Client: This site on the CoA-binding protein mixes exposed hydrophobic side chains with charged ones. How does a binder cover the greasy surface while accommodating the charges beside it?

The target sequence is: MADERLIQNVAILGASDDRGRFSHQAFMLLKRMGYNPLPISNSTKSVEGVKTFAHITDIPIPFHTLTMYVRRSISSQIQDEILAARPDRVIFNPGTENPLLEHALRSQGTHVVNACTLVLLQAGEFDKA

The starting minibinder, of 63 residues, is: DSDKAQQIASYLKMMIKILKNKNYSKKVVKKIFKIFKKPVKDLDDEDKKQLKSFYKQFKKLIQ

Consultant: Binder helix 1 lies against target F22, P94 and C116, while helix 2 meets F22 and the target helix bearing L118, V119, Q122 and A123. All structures and binding effects here are computed, not measured. Each variant is compared with its parent, the best design so far.

Client: What does K4E do?

Consultant: Predicted affinity is far lower. In helix 1, binder K4 forms a salt bridge with target D18 and rests against R21 despite their like charges. The variant has no reliable bound pose. Glutamate might seem to suit the arginine, but repulsion from D18 plausibly outweighs that.

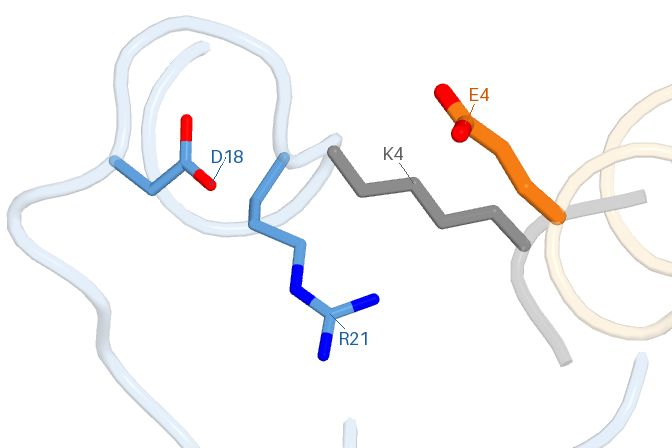
K4E beside target D18 and R21, with the old side chain gray, the new one orange and target residues blue. Each close-up shows one of several predicted models, with close polar atoms joined by dashes; the description keeps to bonds found in a majority of the models.

Client: And Y11D, further along that helix?

Consultant: It is expected to be a much weaker binder. Binder Y11 covers target F22, P94 and C116, and with aspartate the binder cannot be placed with confidence. Trading a ring for a short, charged group probably loses packing and puts a carboxylate where water is scarce.

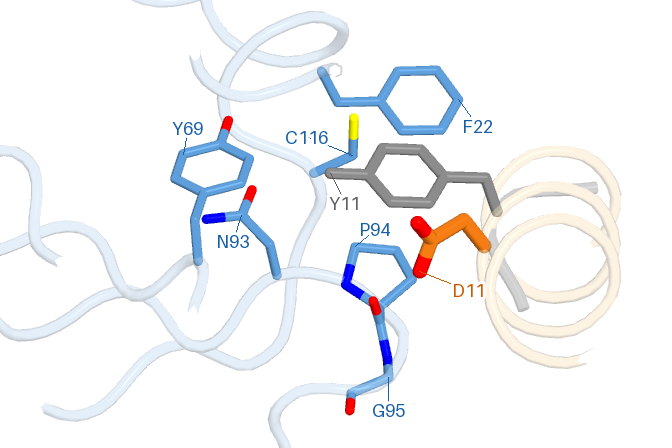
Y11D overlaid on the parent's pose, near target F22, P94 and C116.

Client: What about S10Y?

Consultant: The predicted effect is negative, so serine stays. Binder S10 touches target P94, and tyrosine reaches G95 too. Elsewhere, some packing is gained, but binder K4 and Q7 lose target R21 and F22, respectively. The bulky ring may shift helix 1.

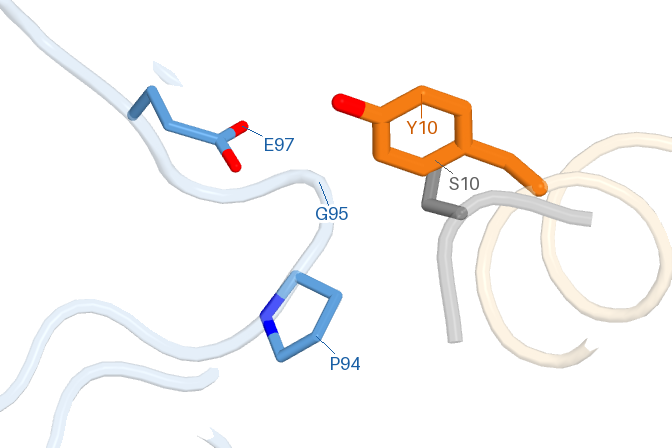
S10Y with target P94, G95 and E97.

Client: How does Y11D/K31E fare?

Consultant: It is far inferior by the score, with no dependable pose. Binder K31, in helix 2, lies against target Q122 in the parent. Y11D alone behaves similarly, so this says little about K31E.

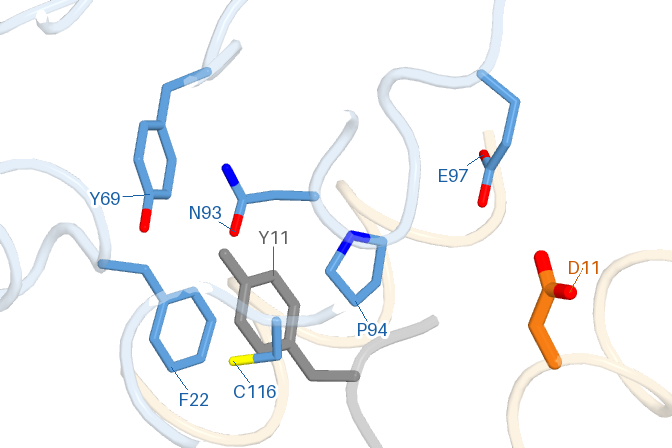
Y11D from the paired variant, overlaid on the parent's pose near target F22, P94 and C116.

Client: What happens with Y11H?

Consultant: Predicted affinity increases, and this becomes the parent. Histidine keeps tyrosine's contacts with target F22, P94 and C116, while binder D3 gains a salt bridge to target R21. Unlike aspartate, histidine offers a flat, mostly neutral ring, and its smaller size may let the helix settle more comfortably.

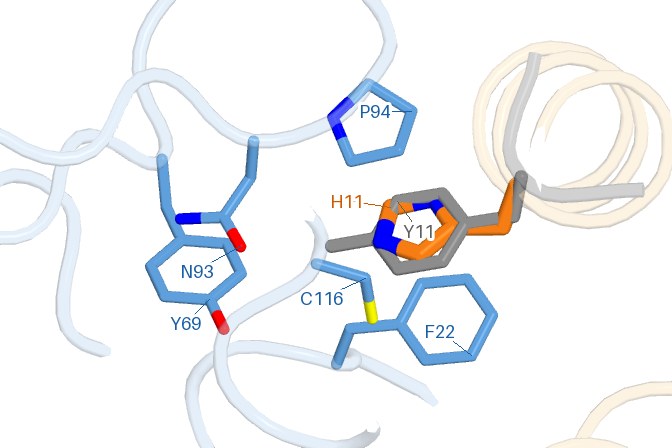
Y11H among target F22, Y69, N93, P94 and C116.

Client: And D1N/I8F?

Consultant: Predicted affinity decreases sharply. At the binder's N-terminus, asparagine gives up D1's salt bridge to target R21. Binder F8 touches target F22 as isoleucine does, but binder I35 loses its backbone hydrogen bond to target Q25 and its contact with V119. Lost charge or crowding could be responsible; the swaps aren't separated.

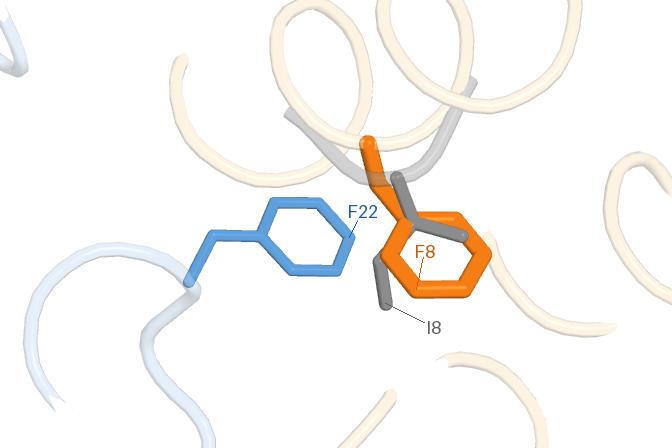
I8F next to target F22.

Client: What comes of Y24N/P39N?

Consultant: The predicted effect is strongly negative. Binder Y24, in the loop, lies against target A123 and hydrogen-bonds to E125, whereas the shorter asparagine makes no lasting contact. In helix 2, N39 meets target F22 and hydrogen-bonds to Q25, both of which proline only grazes, yet binder I35 and F36 lose contacts. Either swap could be costly.

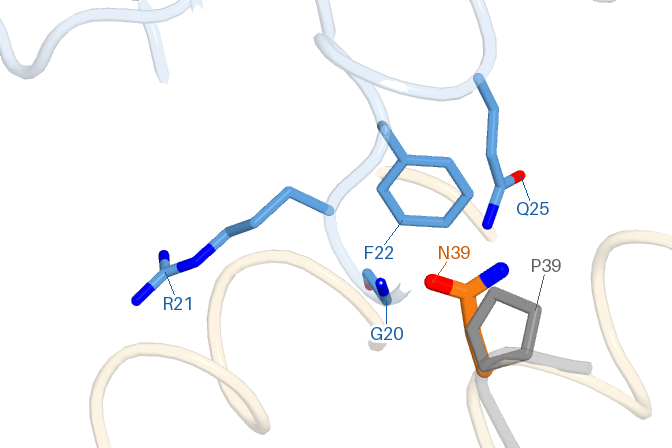
P39N with target G20, R21, F22 and Q25.

Client: How about S10D?

Consultant: This is expected to be a stronger binder, and it is carried forward with Y11H. Aspartate keeps the contact with target P94, adds G95 and forms a salt bridge with R71. Tyrosine also reaches G95, so charge pairing from a small side chain is the likelier explanation.

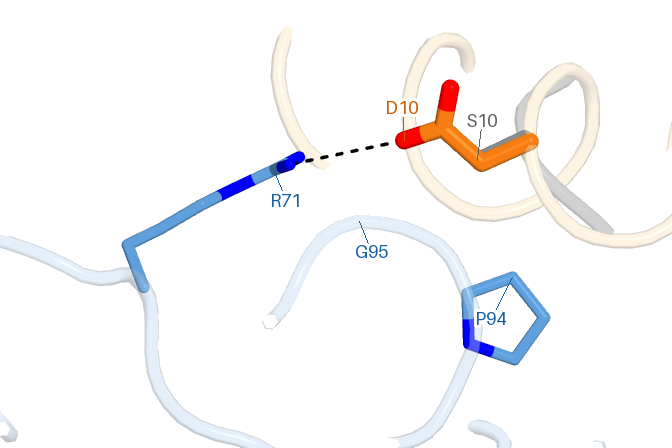
S10D with target R71, P94 and G95.

Client: What does I32M do in helix 2?

Consultant: Predicted affinity is much lower. Binder I32 sits against target V119, and the variant has no trustworthy pose. Both side chains are hydrophobic, so shape may matter: isoleucine is compact and branched, methionine longer and more flexible.

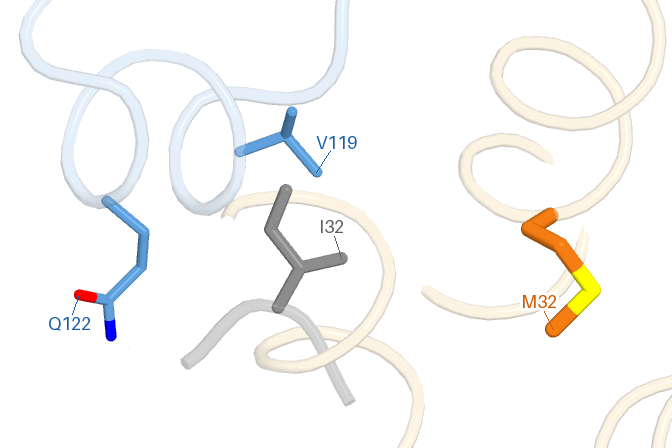
I32M overlaid on the parent's pose, beside target V119 and Q122.

Client: And M14Y/K38E?

Consultant: Predicted affinity is about the same, so the parent stays. In helix 1, tyrosine retains methionine's contacts with target P94, A115 and C116, adds V119 and hydrogen-bonds to the C116 backbone. In helix 2, E38 newly touches target R19. However, binder D10 loses its salt bridge and I35 loses some packing, so gains and losses may cancel.

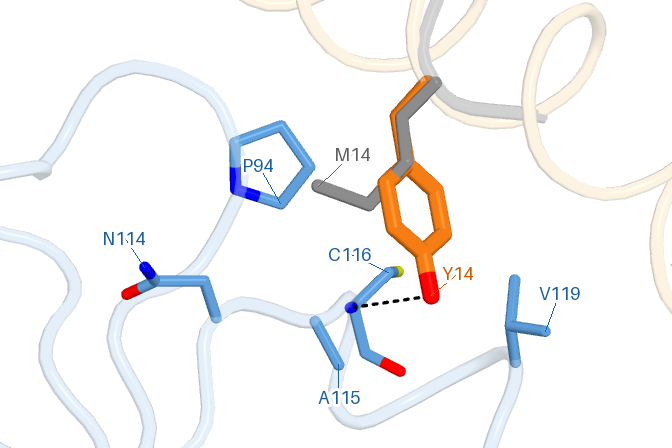
M14Y among target P94, A115, C116 and V119.

Client: What about D3E/P39V?

Consultant: It is superior by the score and becomes the parent. Binder V39 settles against target G20, F22 and Q25, which proline merely brushes, and binder L12 now reaches F22. Meanwhile, binder E3 loses aspartate's salt bridges to target R21 and R71, and binder D10 loses its own to R71. Fuller packing may outweigh those losses, but neither swap is tested alone.

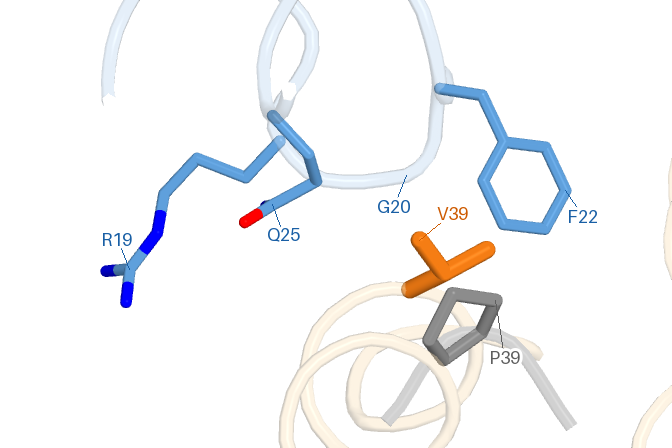
P39V with target R19, G20, F22 and Q25.

Client: How does H11I/M15F compare?

Consultant: It is expected to be a far weaker binder. Binder position 11 leaves target F22 and P94 for L118 and Q122, while binder F15 keeps methionine's partners, F22, C116 and L118. Binder I8 also loses target F22. Helix 1 appears displaced, though either swap might cause that.

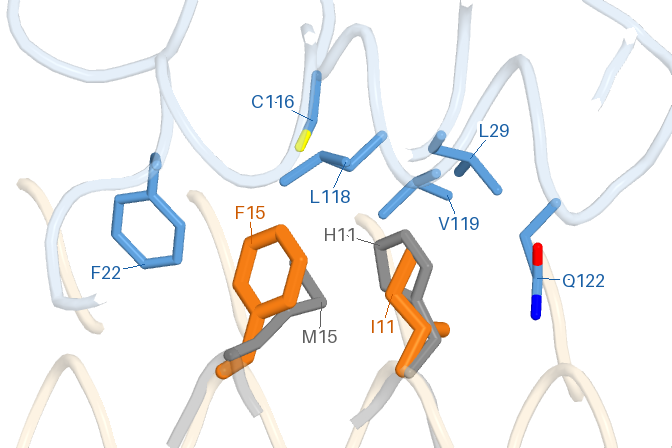
H11I/M15F near target F22, C116, L118 and Q122, with the parent overlaid on the new pose.

Client: And K31E by itself?

Consultant: The predicted effect is neutral, and lysine stays. Either side chain rests against target Q122, although binder I35 loses its contact there. Glutamine is uncharged, which may explain why reversing the charge matters so little.

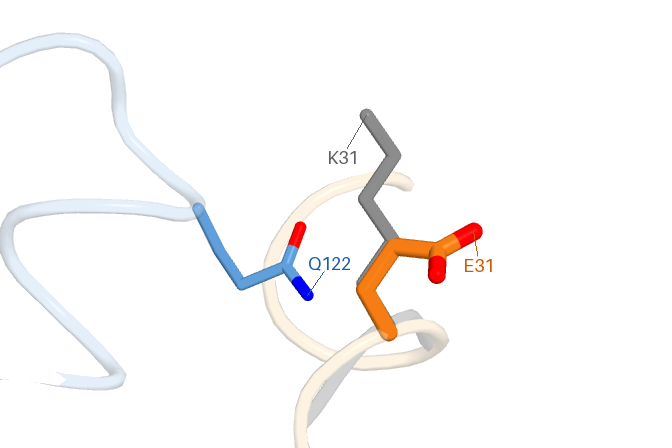
K31E beside target Q122.

Client: What happens with M14Y/I32M?

Consultant: Predicted affinity decreases. Binder Y14 extends from target P94 to A115 and C116 and hydrogen-bonds to the N114 backbone. Binder M32 keeps isoleucine's contacts with target L118, V119 and Q122, but binder M15 loses L118. The earlier result casts suspicion on I32M, although the parent differs here.

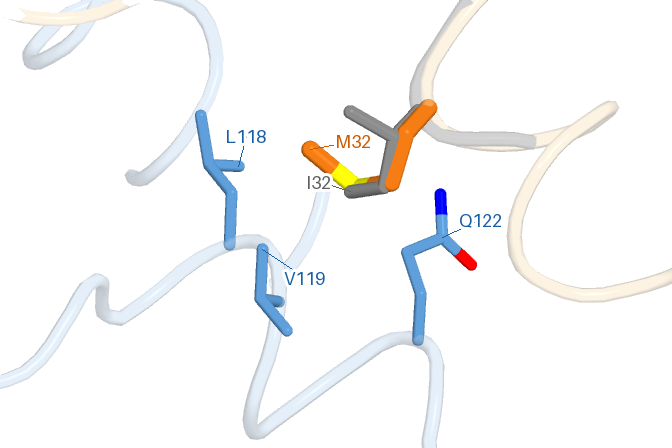
I32M with target L118, V119 and Q122.

Client: How about Q7E/K38E?

Consultant: It is roughly level by the score and isn't kept. In helix 1, Q7's hydrogen bond to target R21 becomes a salt bridge. Binder K38 touches target Q25 near the like-charged R32, whereas E38 pairs with target R19. Exposed salt bridges often barely repay the cost of shedding water, which may apply here.

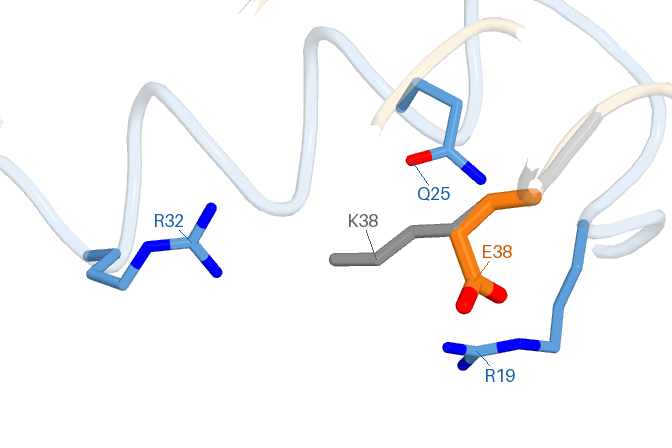
K38E with target R19, Q25 and R32.

Client: And V28Y?

Consultant: Predicted affinity is far lower, so valine stays. Both side chains, in helix 2, touch target Q122 and A123, so the contacts don't explain the drop. The ring may simply be too large.

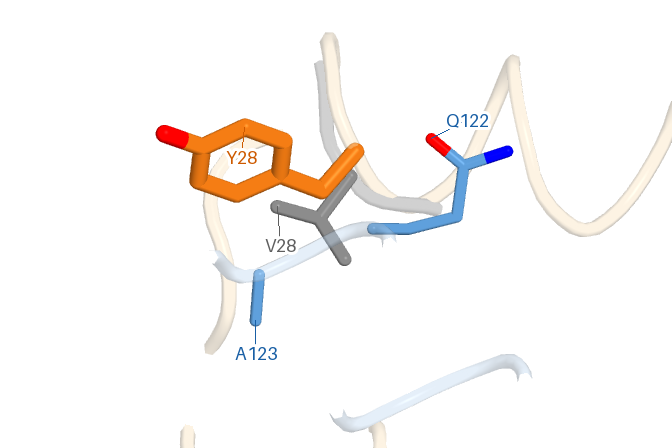
V28Y beside target Q122 and A123.

Client: Which design is best overall?

Consultant: The one carrying D3E/S10D/Y11H/P39V, whose predicted affinity is far higher than the start's and whose interface is confidently modelled.

Its sequence is: DSEKAQQIADHLKMMIKILKNKNYSKKVVKKIFKIFKKVVKDLDDEDKKQLKSFYKQFKKLIQ

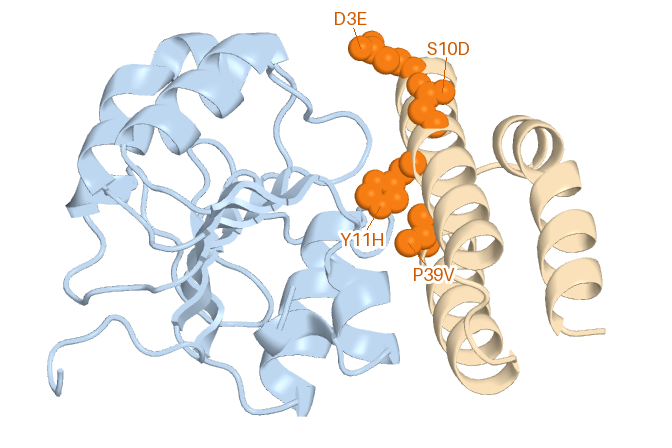
The final complex, with the target pale blue, the binder pale orange and the side chains of D3E/S10D/Y11H/P39V as orange spheres.

Client: So what does this target want from a binder?

Consultant: The predictions favor closely fitted, mostly nonpolar packing. Binder I8, H11, L12, M15, I35 and V39 surround target F22, while binder V28 and I32 cover the target helix from L118 to A123. On the binder, they favor a small ring at 11 and compact, branched side chains at 28, 32 and probably 39.

At the edges, they favor binder lysine at 4 beside target D18, and probably tyrosine at 24 reaching target E125. Aspartate is preferred at binder position 10, though its salt bridge is absent from the final model. Acidic swaps at binder positions 7, 31 and 38 bring no evident gain.

The binder swaps to avoid are acids at 4 or 11, tyrosine at 10 or 28, and methionine at 32. D1N/I8F, Y24N/P39N and H11I/M15F are disfavored as pairs. Extra contacts alone don't ensure higher predicted affinity, so check what each swap disturbs elsewhere.